# Side-chain changes in a minibinder against chemotaxis protein CheW

Target, bacterial chemotaxis protein CheW: MTDSRLISFHVGDCDFAVPLSEIREIVAAVSVTPVPDGRLPLEGLMVYRGGQALPVFSLLGALGRDSESGGSLIVVSELGPAFVGFRVEGIGGVVDGVQGDRLDEYHGELKGRAGAIEGTFESGDRSMIVLSLSAVFQEVVR

Starting binder: MKTLEELRREVIREARKFKSTEDRKRALRRVIEKNWGDFEANGFGDRENLFNALAIILPIVLN

The predicted pose of the binder on its target:
């Protein structure tokens, strides 16, 4: 049984869709503190709910695009022994019925670190880039 | 009381003295234990969670 439900979000000029099962919660980006000698895609460290330390990453940076992150929201995922946050600009909605084997091949410019991109699908008049946050994180820590 | 900026600098400075992952993690744990009161004053509530979060950050900063 595969949960095919995705949640979409906006980052820059991109629309992403991520398995809902990978998302612990979405929180306001509050007091993300830069780390000395840190580099993109690492944006900093945040204290979130209950005193938890949360490393925060630029999602586009992790996918190879050199840009400062904008946005007021952090998508939190549990990855290995830690919680990890990805900054996004907005939440689009929940998308049902998408199957991984029915995705179009991704041909855009993010392919430099594109092991995390499963493919694309059309939703309305938007093209959604399907990705796994766990795979994005593996690209960051390599 | 140390600020979070001062605490993060100390973490990086102490971990940079070593090259192996295991020694860097040991240094990280020493810094957390030595400064736990200051980390707590900056809003952190769980030593092990803090250790795990900083252990993710260290290779990115040091490598």

Every outcome below is a prediction drawn from a modelled interface, so neither the structures nor the rankings were measured.

## The end of helix 3, the binder loop and helix 1

Trial 1 combined R9N and I60D and ranked lower than the starting design. Binder Arg9, in helix 1, had rested against CheW Pro36, while Ile60, in helix 3, had touched CheW Leu42 and Phe57. The variant could not be placed reliably on the target. A carboxylate probably suits those nonpolar neighbours poorly, but neither change was tested alone.

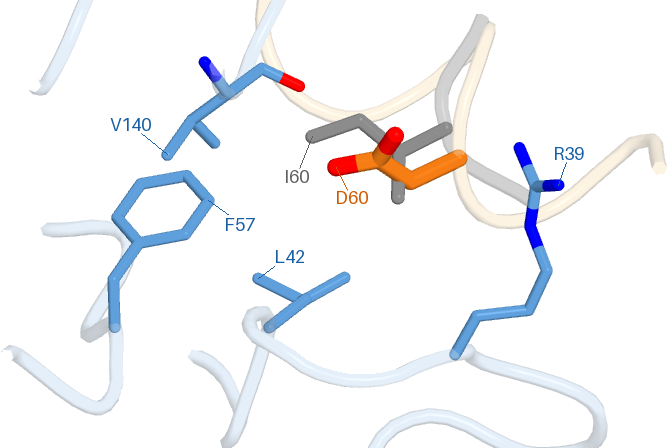
I60D near CheW Arg39, Leu42, Phe57 and Val140, with the old side chain in gray, the new one in orange and target residues in blue. Throughout, dashed lines are the polar contacts of just the one model drawn; the text counts only contacts that most of the models share.

Trial 2, pairing F44W with V61M, ranked far lower. Phe44, in the binder loop preceding helix 3, had covered CheW Leu45, Val47 and Ala53, and binder Val61 had met CheW Asp37. Both replacements added bulk and may have crowded the interface, although no dependable model of the complex emerged.

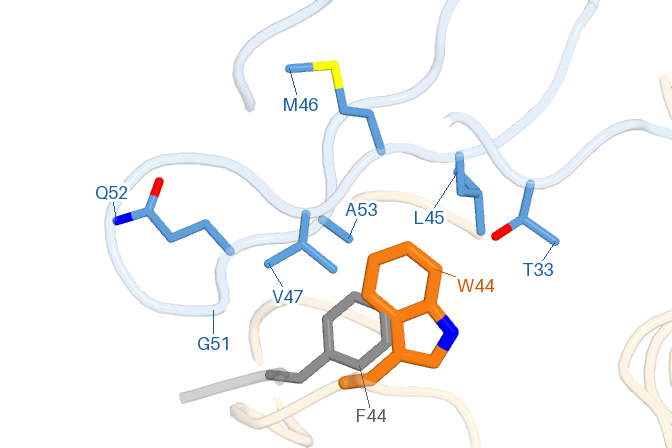
F44W beside CheW Leu45, Val47 and Ala53.

In trial 3, L4V ranked about level with the starting design, which remained the running best. The shorter helix 1 side chain still reached CheW Thr33. Binder Arg9 and Ile12 lost touch with CheW Pro36, apparently at little cost.

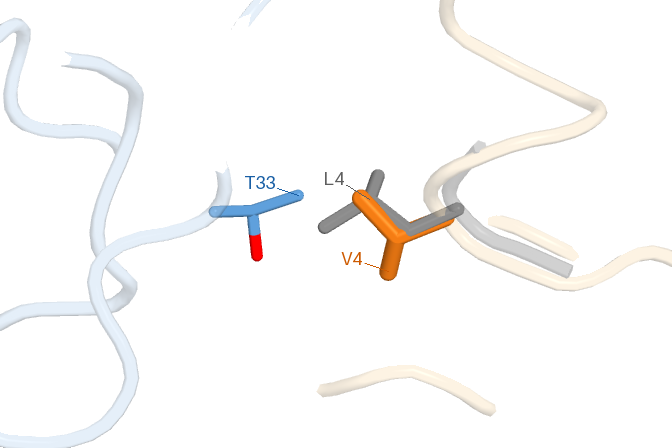
L4V next to CheW Thr33.

## Helix 3 and the CheW strand around Ala53

Trial 4 introduced N49T, which ranked higher and was carried forward. Like asparagine, threonine lay against CheW Gln52 and hydrogen-bonded to the backbone of CheW Ala53. Elsewhere, binder Leu50 gained a contact with that alanine, and binder Arg9 lost its contact with CheW Pro36. The compact threonine may have let helix 3 settle more snugly while preserving the polar link.

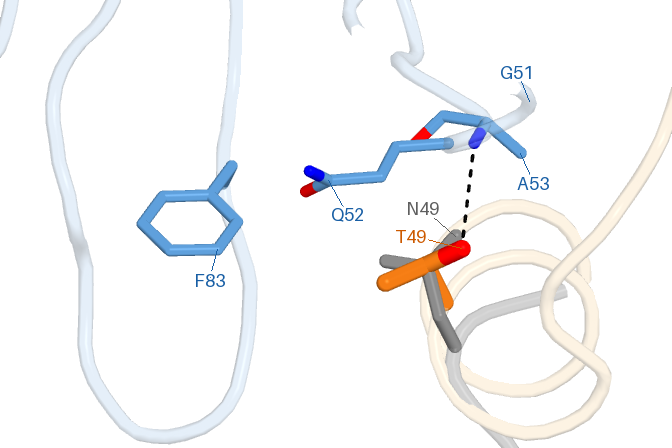
N49T with CheW Gly51, Gln52, Ala53 and Phe83.

With L50F, trial 5 ranked far lower than the new running best. Binder Leu50 had touched CheW Ala53, whereas the variant had no well-defined binding mode. A rigid aromatic ring may not fit the space that leucine occupied.

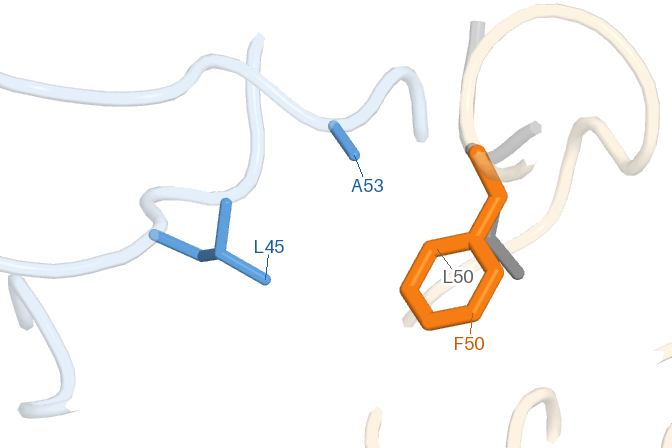
L50F near CheW Leu45 and Ala53.

R47K, in trial 6, left the ranking essentially unchanged and was not kept. Neither side chain made a consistent target contact from this helix 3 position, and the positive charge was preserved, which plausibly explains the tolerance.

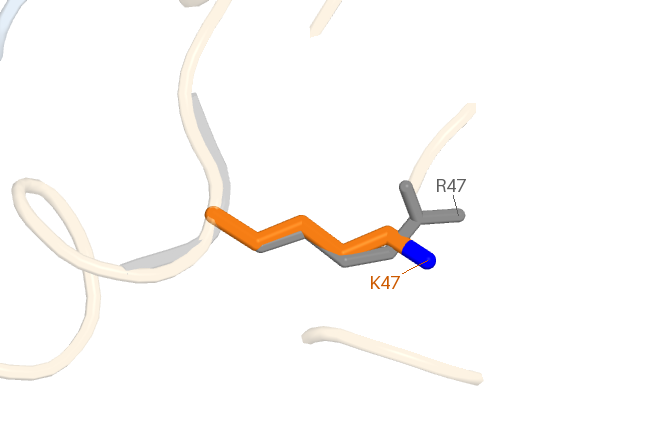
R47K, with no CheW residue close enough to be drawn.

Trial 7 tested L50V and ranked far lower. Its placement on the target was uncertain. Valine is shorter than leucine and less favourable in a helix, so it may have failed to reach CheW Ala53 or unsettled helix 3.

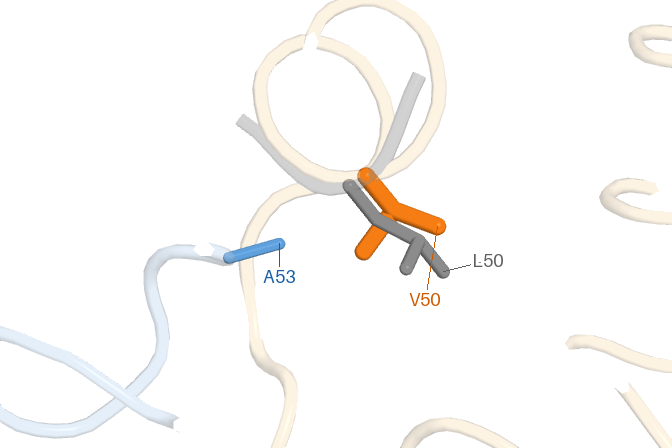
L50V beside CheW Ala53.

## Binder residues around CheW Leu45 and Gln52

Together, E5G and L54H ranked lower in trial 8. Binder Glu5 had only grazed CheW Pro36, and glycine made no lasting contact. In helix 3, His54 pressed against CheW Leu45, which leucine had merely brushed. That target residue gained binder Arg8 as a neighbour but lost binder Phe44, while binder Arg9 regained CheW Pro36. Either a polar ring on a nonpolar patch or a flexible glycine in helix 1 could have been responsible.

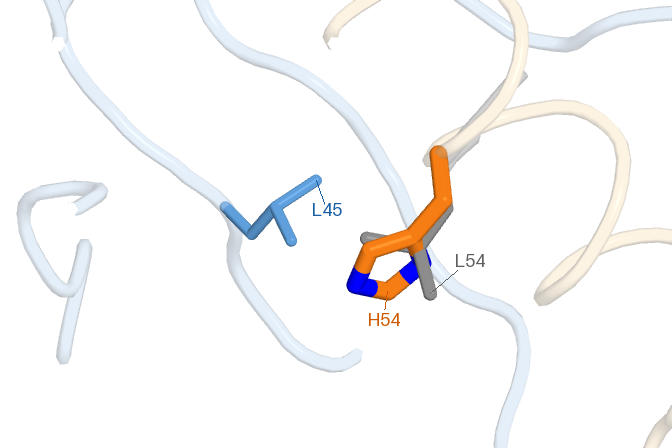
L54H next to CheW Leu45.

The change in trial 9, F44S, also ranked lower. Serine hydrogen-bonded to the backbone of CheW Gly50 but gave up the ring's contacts with CheW Leu45, Val47 and Ala53. Binder Arg8, Gly45 and Thr49 lost their hydrogen bonds to the target backbone, while binder Leu4, Arg8 and Asn52 found new packing. Such widespread rearrangement suggests that Phe44 helped to position the whole binder.

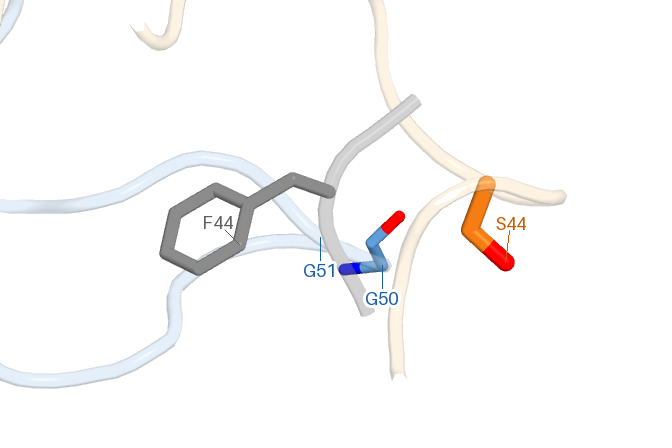
F44S near CheW Gly50 and Gly51, with the old binder superimposed on the new pose.

In trial 10, T49V ranked far lower. Valine closely matches threonine in shape but carries a methyl in place of the hydroxyl. No convincing complex was predicted, which points to the hydrogen bond between binder Thr49 and the backbone of CheW Ala53 as an important anchor.

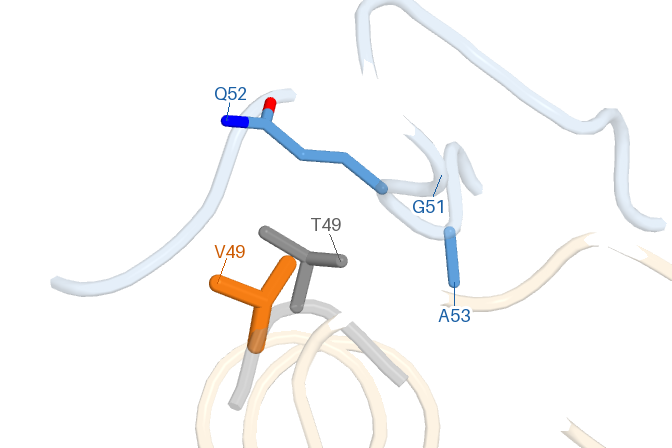
T49V with CheW Gly51, Gln52 and Ala53.

Trial 11 made F44W on its own, and the design ranked lower. Tryptophan kept the contacts with CheW Leu45, Val47 and Ala53 and added CheW Met46 and Gln52, so the contacts do not explain the decline. Touching more of the target did not guarantee a better fit.

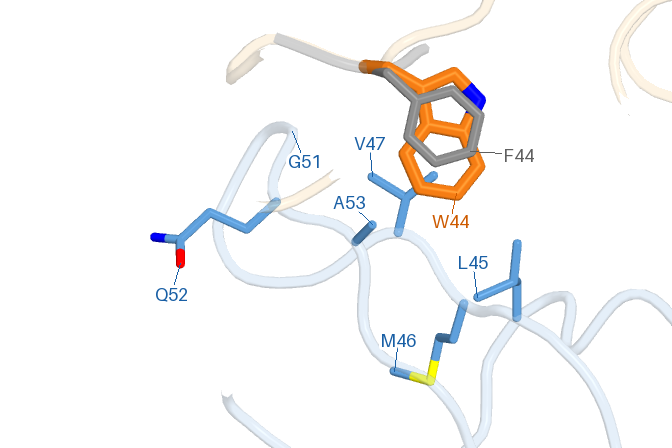
F44W among CheW Leu45, Met46, Val47, Gln52 and Ala53.

## Helix 3 and the surface around CheW Pro55

I56F ranked far lower in trial 12. Binder Ile56 had nestled among CheW Pro55, Phe57 and Phe137, and the variant found no reliable position. Because phenylalanine is also hydrophobic, its size or shape was the likely problem.

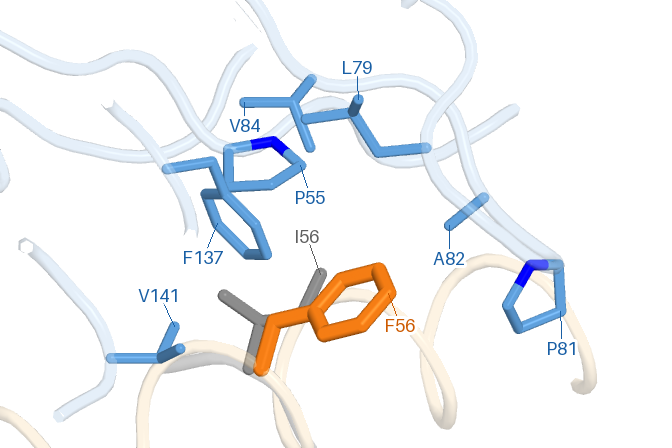
I56F near CheW Pro55, Val84, Phe137 and Val141.

Trial 13 joined T49L to I57Y and ranked far lower, with the binding geometry left unresolved. Leucine could not supply the hydroxyl of binder Thr49. Tyrosine put a large, polar-tipped ring where binder Ile57 had contacted CheW Val35, Leu42, Leu45 and Pro55. The earlier T49V result suggests that losing the hydroxyl could have sufficed, so the cost of tyrosine remained unknown.

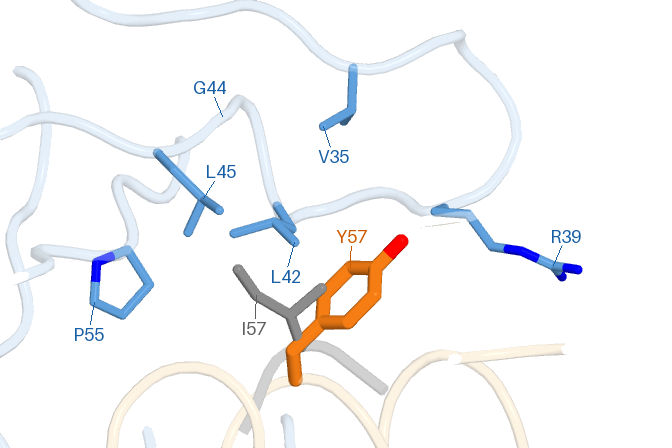
I57Y among CheW Val35, Leu42, Leu45 and Pro55.

For L50I, in trial 14, the ranking was far lower. Isoleucine has the same volume as leucine but branches nearer the backbone, and it too gave no trustworthy complex. Taken with the phenylalanine and valine results, this implies that the site beside CheW Ala53 depended on leucine's particular shape.

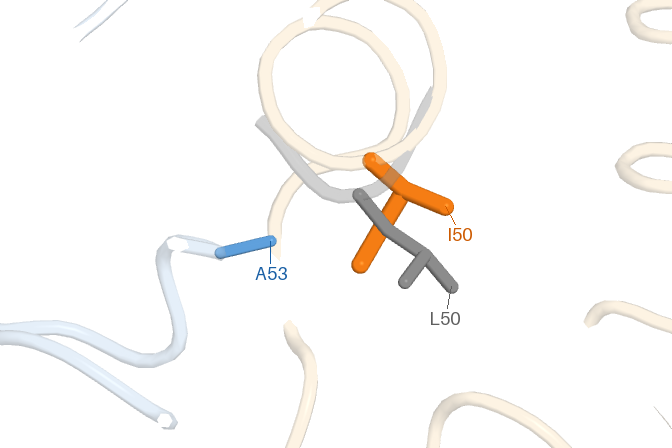
L50I beside CheW Ala53.

Trial 15 brought A53D into the binder and ranked far lower. Binder Ala53 had fitted its methyl group against CheW Ala53 and Pro55. The variant's placement was uncertain, but aspartate would presumably have buried extra bulk and an unpaired charge in a tight, nonpolar spot.

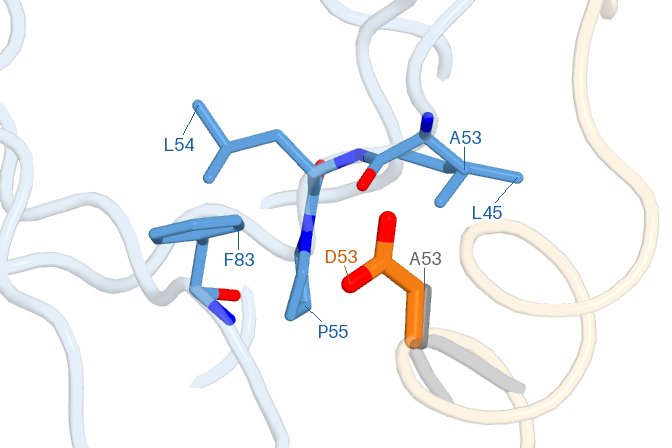
A53D near CheW Leu45, Ala53, Leu54, Pro55 and Phe83, with the variant superimposed on the earlier design's pose.

## The flanks at CheW Pro81 and Pro36

Trial 16 combined N52E and P59M, ranked higher and became the running best. Binder Asn52 had hydrogen-bonded to the backbone of CheW Pro81, whereas the longer glutamate lay along CheW Pro81 and Ala82. Binder Met59 reached CheW Val141, where proline had made no stable contact. Binder Thr49 also gained packing against CheW Ala53 and Phe83, and binder Ala53 shifted from CheW Pro55 to Leu54. Broader packing and the removal of a proline from helix 3 may both have helped, but the two changes were not separated.

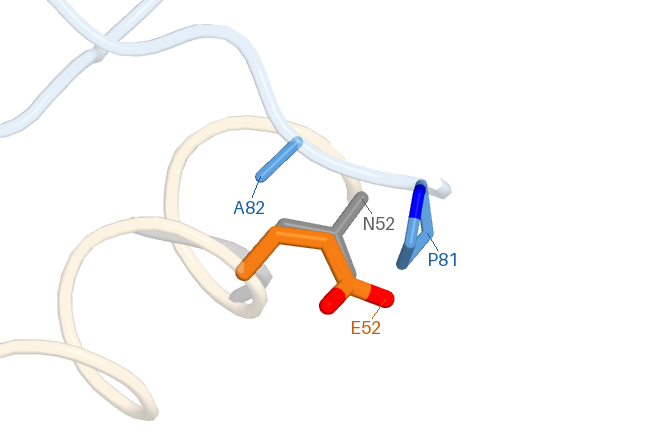
N52E alongside CheW Pro81 and Ala82.

In trial 17, R8L ranked far higher and was retained. In the running best, binder Arg8 had lain over CheW Val35 and Pro36 and formed a salt bridge with CheW Asp37. Leucine kept the packing without the salt bridge. Its helix 1 neighbours Leu4 and Ile12 gained contacts with CheW Leu45 and Pro36, respectively. In helix 3, binder Ala53 returned from CheW Leu54 to Pro55, while Thr49 and Ile56 lost packing against CheW Ala53 and Pro55, respectively. A compact hydrocarbon probably suited this nonpolar stretch of the target loop better than a long, charged side chain.

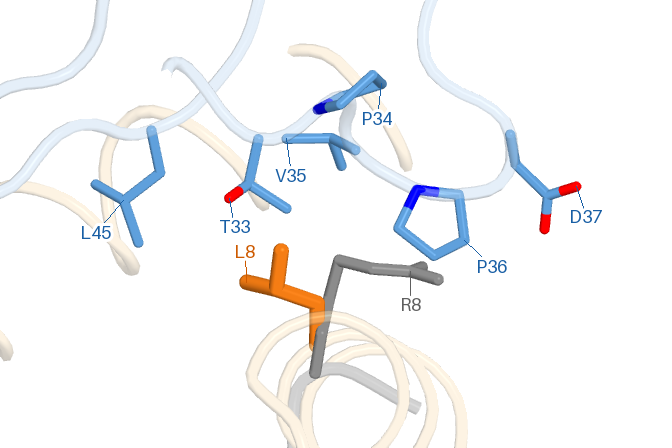
R8L near CheW Val35, Pro36 and Asp37.

## The whole interface

The best design overall carried R8L, N49T, N52E and P59M. It ranked far higher than the starting design, and its interface was predicted with confidence.

Final binder: MKTLEELLREVIREARKFKSTEDRKRALRRVIEKNWGDFEANGFGDRETLFEALAIILMIVLN

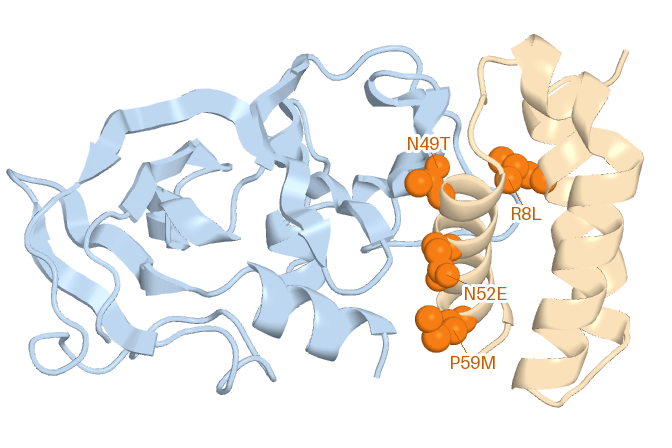
The final complex, with CheW in pale blue, the binder in pale orange and the side chains that differ from the start as orange spheres.

The predictions favoured a closely fitted hydrophobic face on helix 3: leucine at position 50 against CheW Ala53, a small alanine at 53, and isoleucine at 56 against CheW Phe137. Binder Ile57 and Ile60 extended this face around CheW Leu42, although neither was changed alone. Beside it, position 49 did best with threonine, able to hydrogen-bond to the target backbone, and position 44 with phenylalanine, covering CheW Leu45 and Val47.

On the flanks, the models preferred leucine at binder position 8 over CheW Val35 and Pro36, with binder Arg16 still pairing with CheW Asp37. They also favoured binder Glu52 and Met59, taken together, against CheW Pro81 and Val141. They disfavoured charge within the nonpolar face, loss of the polar group at 49, serine or tryptophan at 44, phenylalanine at 50 or 56, and even seemingly conservative replacements for Leu50.